A protein surface that mixes oily side chains with charged ones poses a chemical problem: a binder must cover the first kind without stranding the second, away from water and with no partner. The site here, formed by a helix and nearby loops, was such a surface. It belonged to methylated-DNA--[protein]-cysteine S-methyltransferase, a DNA repair protein, from Methanomicrobia. Every structure and outcome below came from computational prediction, and none was measured in the laboratory.

Target sequence: MDESETFQEAVLKLVMRIPKGRVTTYGSIATEIKGSVHAARAVGQALARNPRPGVIPCHRVVRSDGDVGGYSRGIAKKIELLRAEGIEIEGRRVKNINEVLFQFSSFSSVETG

Starting minibinder, 63 residues: MSAEEIIEYGKKNPDSEFYQLLEEKAKSISPEEREELKRLLDENMPKELASLYRLLVFGEPPQ

In silico complex, binder last:
């Protein structure tokens, strides 16, 4: 409701862009919004306050090391949703995360040659 | 896609693709057409979802 609503809104908009079968990381979202991975914890807090977890696919946000991270409806549900989308998970880690990693912007590689 | 075609998609598929279609459409239309799109959203989607999409697409706070 306050100033934090703008940050949460930005987080949720980026999450809405993640395609089914892909994931992104808390750090990638933090970098896109704030230019720094140091906001990654705040991204996690915004995702925890997601008003519609069945509509806004916050389950597609994982840690950079592949750990699925937390989920408002529990980690088992998060893994279930990710597996239903074709993402391979072993234990609580995304297997081959680099193969399913989604990059948000056209700034996915060095722009200057 | 027309605004109505996008809304019909969203009635069946209230997903991230629907959000993307709304966002792209909103960028390419006039302010008056944006108001029409908002009206269509309110009339065709459950109230909670309409409020969410209005917030995310148009920056309007929840009602």
């Amino acid at each position: 409701m306050d100033e934090s609503e703008t940050f949460q809104e930005a987080v949720l908009k980026l999450v809405m862009r993640i395609p089914k079968g892909r994931v992104t990381t808390y750090g990638s979202i933090a970098t896109e919004i704030k230019g720094s991975v140091h906001a990654a914890r705040a991204v996690g807090q915004a995702l925890a306050r997601n008003p519609r977890p069945g509509v806004i696919p916050c389950h597609r946000v994982v840690r950079s090391d592949g750990d699925v991270g937390g989920y408002s409806r529990g980690i088992a549900k998060k893994i279930e949703l990710l597996r239903a989308e074709g993402i391979e998970i072993e234990g609580r880690r995304v297997k081959n995360i680099n193969e399913v990693l989604f990059q948000f912007s056209s700034f996915s590689s060095v722009e200057t040659g | 896609m027309s605004a109505e075609e996008i809304i019909e998609y969203g009635k069946k598929n209230p997903d991230s693709e629907f959000y993307q279609l709304l966002e792209e459409k909103a960028k390419s239309i006039s302010p008056e057409e944006r108001e029409e799109l908002k009206r269509l959203l309110d009339e065709n989607m459950p109230k909670e979802l309409a409020s969410l999409y209005r917030l995310l697409v148009f920056g309007e706070p929840p009602q």

The starting design had no reliably predicted position on the target. Each round made a swap in the template, meaning the best design up to that point.

## Round 1: L49S

Following L49S, the complex showed essentially unchanged predicted binding. The swap replaced an oily side chain in the binder's fourth helix with a small polar one. Neither version docked convincingly, so there were no dependable contacts to compare, and the starting design remained the template.

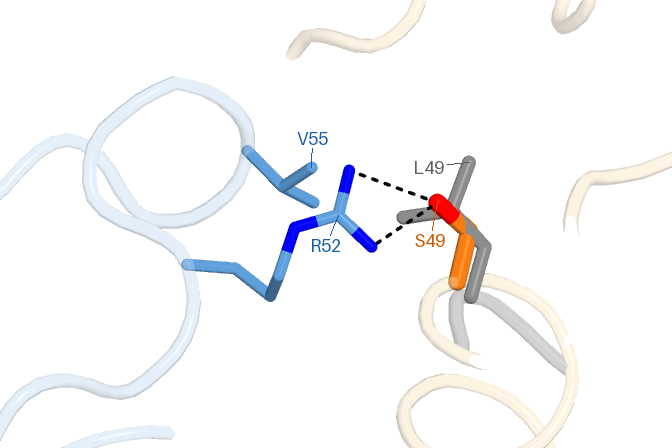
L49S near target R52 and V55, with the old side chain in gray, the new one in orange and target residues in blue. Throughout, dashed lines are the polar contacts of just the one model drawn; the text follows the consensus of the predictions, so the two can differ.

## Round 2: S16W

The thing to know about S16W is that it weakened the predicted interaction. It put a bulky indole in place of a small hydroxyl in the binder's second helix. With the docking uncertain both before and after, contacts could not explain the decline. Serine stayed.

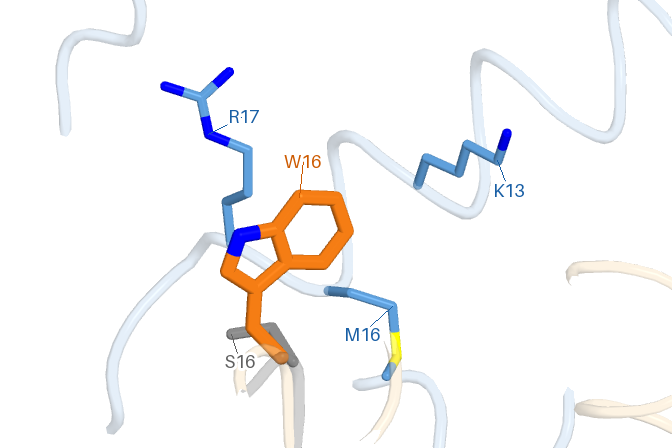
S16W with target K13, M16 and R17, the old binder laid onto the new pose.

## Round 3: L52V

The binding outlook for L52V was likely positive. Where the leucine version had found no settled position, binder V52, in the fourth helix, nestled against target M16, R52, V55 and I56. Valine is shorter than leucine and branches close to the backbone, which may have let the helix sit closer to this largely apolar patch. The variant became the template.

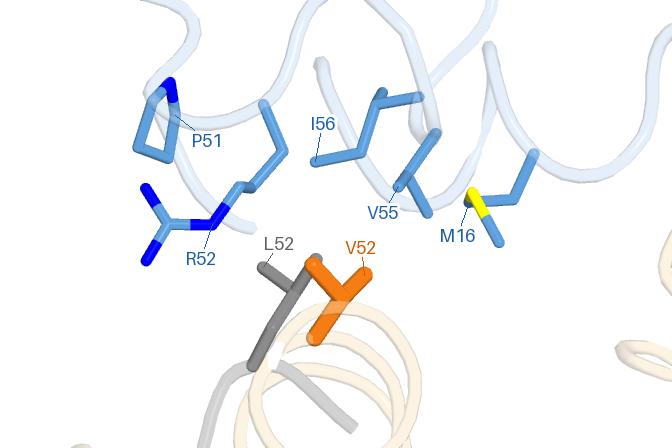
L52V with target M16, P51, R52, V55 and I56.

## Round 4: L55W

According to the structural model, L55W greatly increased binding. Binder L55, one helical turn beyond V52, had only grazed target E9. Tryptophan formed a hydrogen bond to E9 and lay against that residue and target L12, P51 and I56. An indole offers a broad apolar face together with an NH donor, a plausible match for oily residues bordered by a carboxylate. W55 was carried forward.

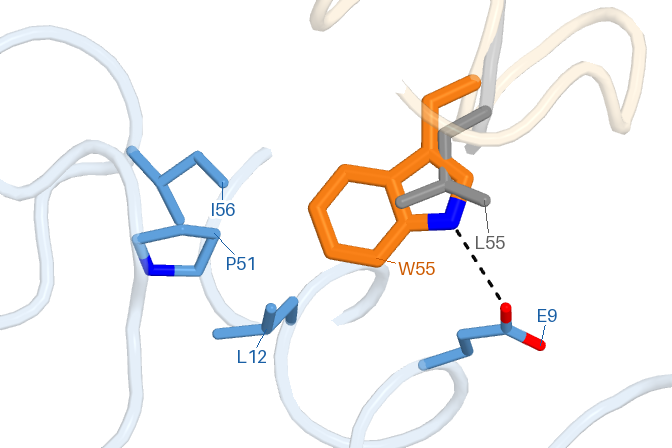
L55W with target E9, L12, P51 and I56.

## Round 5: W55N

W55N likely made the design a far looser binder than the template. Asparagine at binder position 55 made only glancing contact with target E9, losing both the hydrogen bond and the packing against L12, P51 and I56. Its amide can also donate hydrogen bonds, so the position apparently needed reach and surface area, which neither asparagine nor leucine had supplied in sufficient measure. Tryptophan stayed.

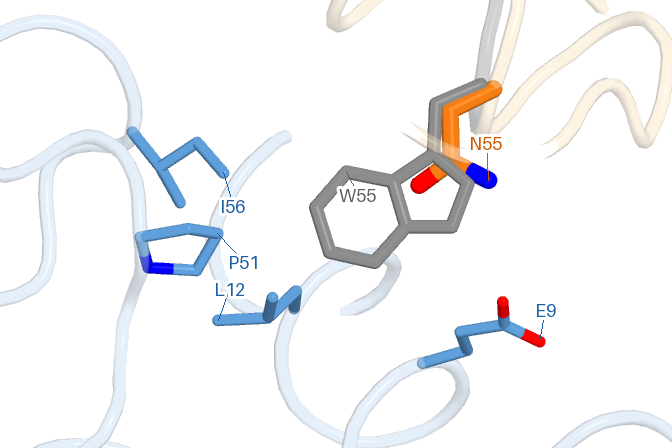
W55N with target E9, L12, P51 and I56.

## Round 6: D15W

Following D15W, predicted binding was severely impaired. Binder D15, in the loop just before the second helix, had formed a salt bridge with target R60 and a hydrogen bond to the backbone of target K20. Tryptophan made no lasting contact with the target. It lacks the charge and the acceptor oxygens of a carboxylate, which probably accounted for the loss. The swap was discarded.

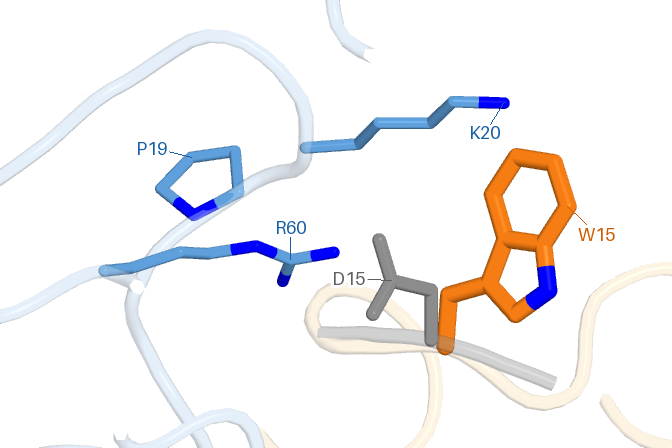
D15W with target P19, K20 and R60.

## Round 7: S16M

S16M greatly weakened the modelled interaction. Binder S16 had rested against target R17, and methionine reached P19 as well. Elsewhere, however, binder D15 lost its salt bridge to target R60, and binder Y19 came away from target R17. The longer side chain may have nudged this end of the helix out of place, so that an added contact brought no net benefit. The template stood.

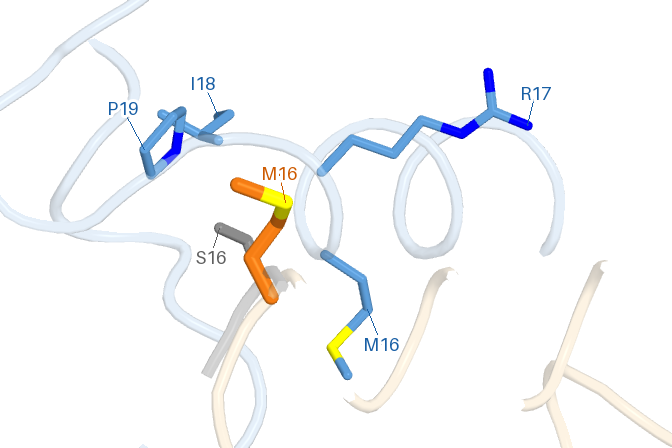
S16M with target M16, R17, I18 and P19.

## Round 8: S16Y

For S16Y, the predicted binding outlook was strongly negative. Serine had fitted beside target R17, but with tyrosine the binder no longer had a dependable placement. Together with the methionine result, this suggested limited room at binder position 16, and keeping a hydroxyl on the end of a ring did not compensate. Tyrosine was rejected.

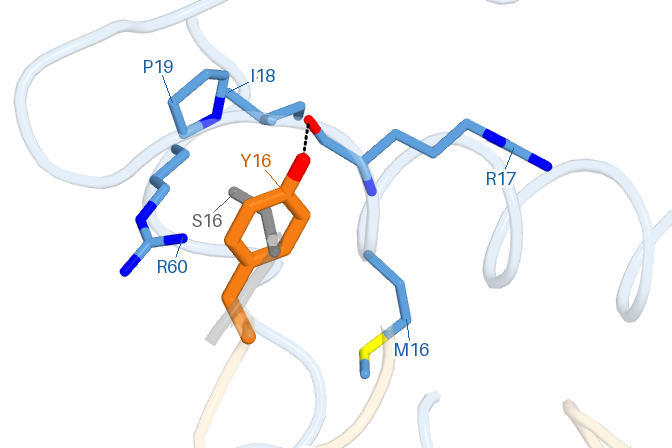
S16Y with target M16, R17, I18, P19 and R60.

## Round 9: S16W

In the structural model, S16W sharply decreased binding. Unlike in round 2, the template now had a defined interface to lose, including the contact between binder S16 and target R17. With tryptophan the docking became uncertain, again consistent with crowding. Serine was retained.

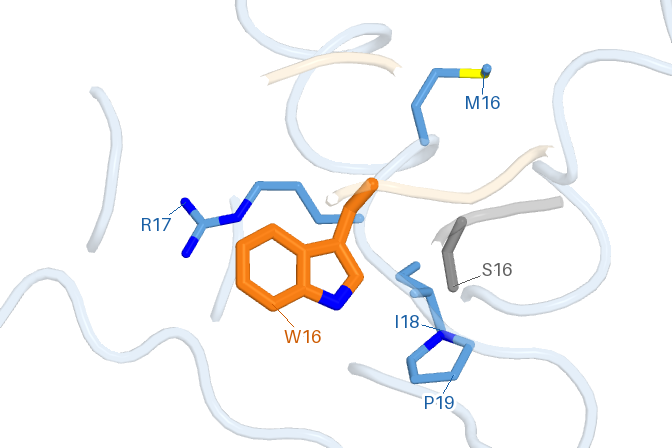
S16W with target M16, R17, I18 and P19.

## Round 10: L49M

L49M likely made the design a tighter binder than the template. Both leucine and methionine at this fourth-helix position leaned on target V55, but the neighbouring binder residue E48 gained contact with target R52. Methionine is unbranched and flexible, and may have allowed the helix to settle slightly differently while keeping V55 covered. The neutral serine result in round 1 was no test of this, since that design had lacked a defined interface. M49 joined the template.

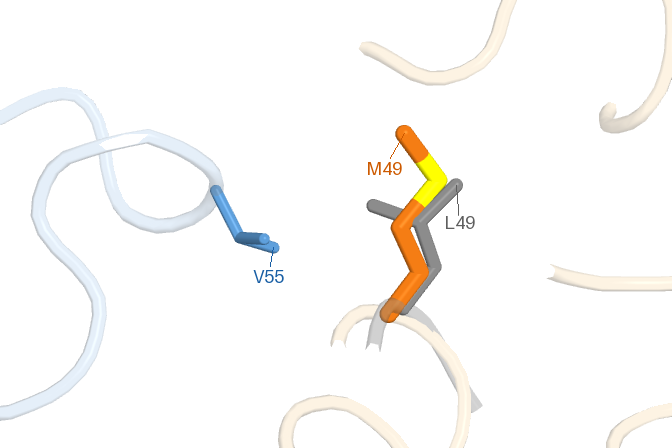
L49M with target V55.

## Round 11: L56G

Following L56G, the complex showed much poorer predicted binding. Binder L56, in the fourth helix, had covered target L12, K13 and M16, whereas glycine scarcely reached K13. Next door, binder W55 lost its hydrogen bond to target E9 and its contact with P51.

New contacts appeared, from binder S16 to target I18 and from binder Q20 to the backbone of target R17, but they did not make up the deficit. Removing the side chain probably left a gap, and glycine may also have loosened the helix supporting W55. Leucine stayed.

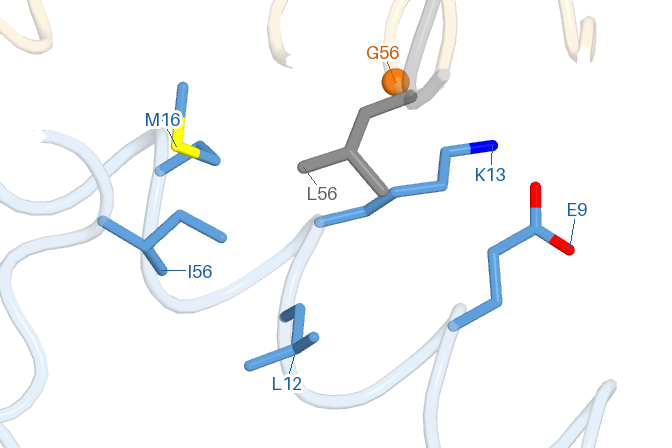
L56G with target E9, L12, K13, M16 and I56.

## Round 12: Y53W

Y53W weakened the predicted interaction. Either ring at this position in the binder's fourth helix lay against target M16, so the contacts did not explain the difference. Aromatic rings often pair well with methionine, but the larger one found no additional partner. The template kept tyrosine.

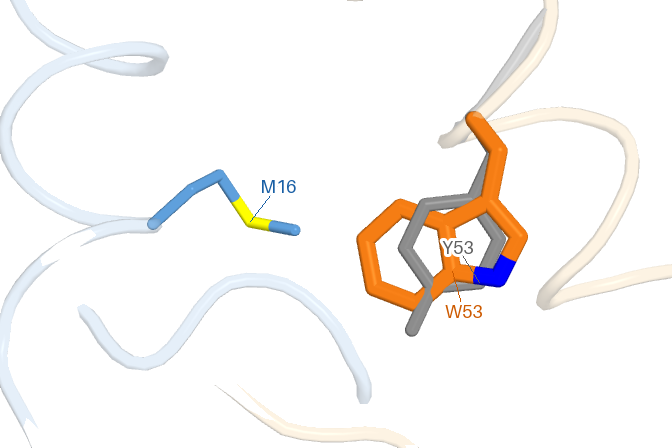
Y53W with target M16.

## Round 13: S16W

The computed outlook for S16W, now in the template carrying M49, was strongly negative. The serine contact with target R17 again gave way to an uncertain docking. A change on the binder's fourth helix had evidently not made tryptophan any more acceptable on its second, and the swap was dropped.

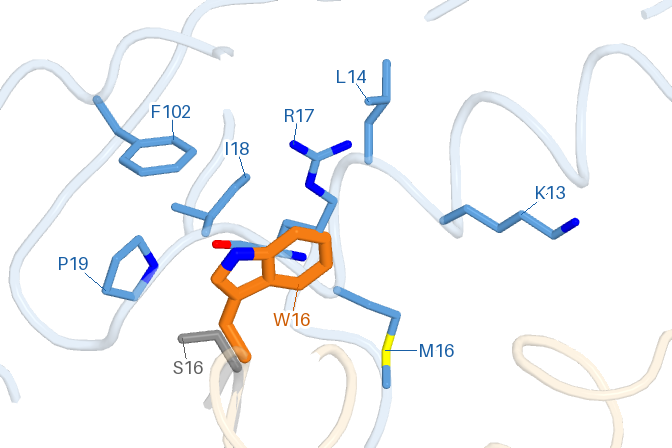
S16W with target K13, M16, R17, I18 and P19, the variant laid onto the earlier design's pose.

## Round 14: E48Q

According to the structural model, E48Q left binding about the same. Binder E48 had lain against target R52, while glutamine only brushed R52 and V55. A glutamate beside an arginine invites the assumption of a salt bridge, but none had been modelled here, and the charge seemed to contribute little. The template was unchanged.

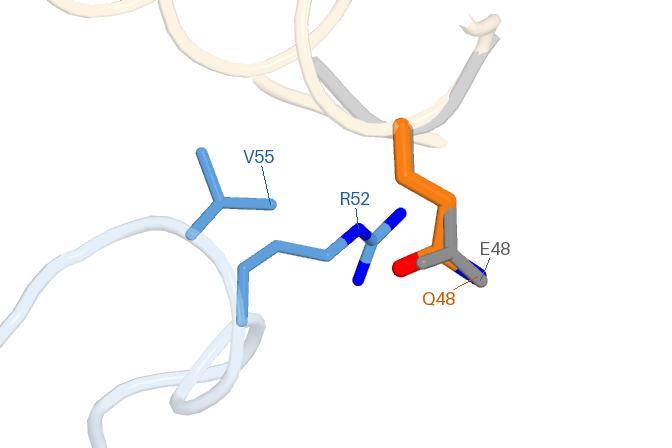
E48Q with target R52 and V55.

## Round 15: S16D

S16D likely made the binder tighter than the template. Aspartate kept the contact with target R17 and extended it to I18 and P19, while binder Y19 gained contact with target K13. Binder D15 lost its salt bridge to target R60, as it had with S16M, so that bridge was not indispensable.

Aspartate is compact, unlike methionine, tyrosine and tryptophan. Its negative charge may also have suited both the start of a helix and the basic target residues nearby, although it formed no salt bridge of its own. D16 was carried forward.

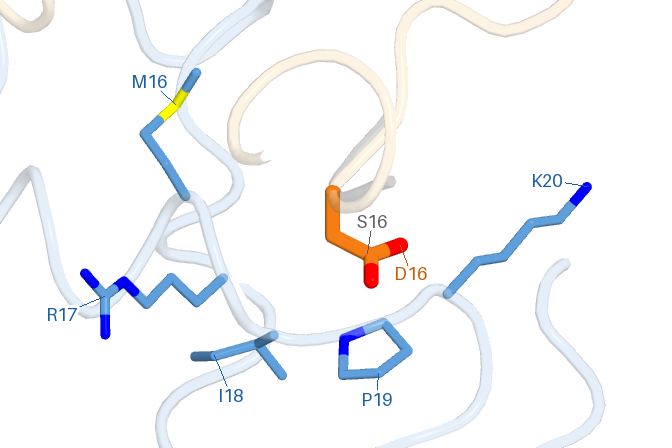
S16D with target M16, R17, I18, P19 and K20.

## Round 16: E24A

Following E24A, predicted binding fell steeply. Neither glutamate nor alanine at this position in the binder's second helix made any persistent contact with the target, so the interface offered no explanation. An effect on the binder's own structure or overall charge was possible but unproven. Glutamate stayed.

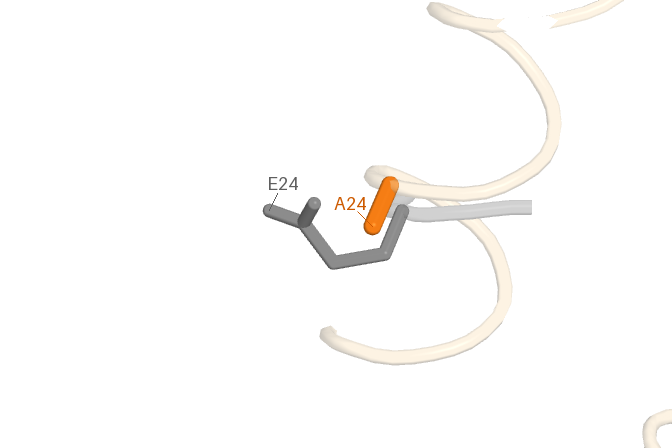
E24A, with no target residue close enough to be drawn.

## What the predictions favored

The best design was the template from round 15, carrying S16D/L49M/L52V/L55W. It had a confidently modelled interface and far better predicted binding than the start.

Final sequence: MSAEEIIEYGKKNPDDEFYQLLEEKAKSISPEEREELKRLLDENMPKEMASVYRWLVFGEPPQ

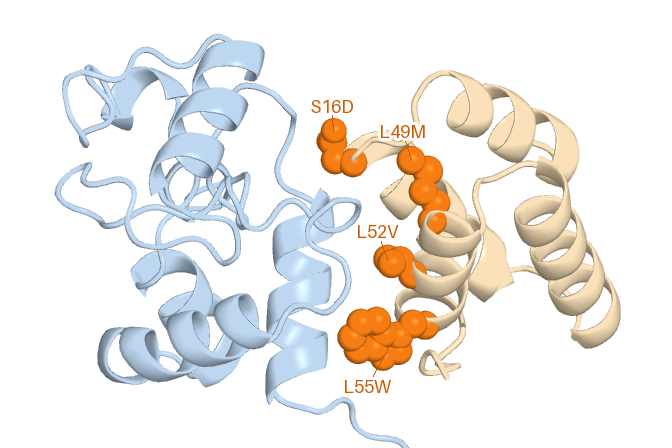
The whole final complex, with the target in pale blue, the binder in pale orange and the side chains that differ from the start as orange spheres.

On the binder's fourth helix, the predictions favored apolar side chains of well-matched size. These were a compact valine at 52 against target M16, V55 and I56, a leucine at 56 over target L12, K13 and M16, and a flexible methionine at 49 beside target V55. Position 55 called for a large ring with a hydrogen-bond donor, spanning target E9, L12 and P51. Tyrosine was preferred to tryptophan at 53, while 48 accepted glutamate or glutamine.

On the second helix, they favored a small polar residue at 16, preferably aspartate, against target R17, I18 and P19. Binder Y19, Q20 and E23 also gathered around target R17, with E23 forming a salt bridge, though none of these was varied.

The changes to avoid, by the same predictions, were bulk at binder position 16, tryptophan in place of D15, the trimming of W55 or L56, and alanine in place of E24, even though that glutamate made no steady contact with the target.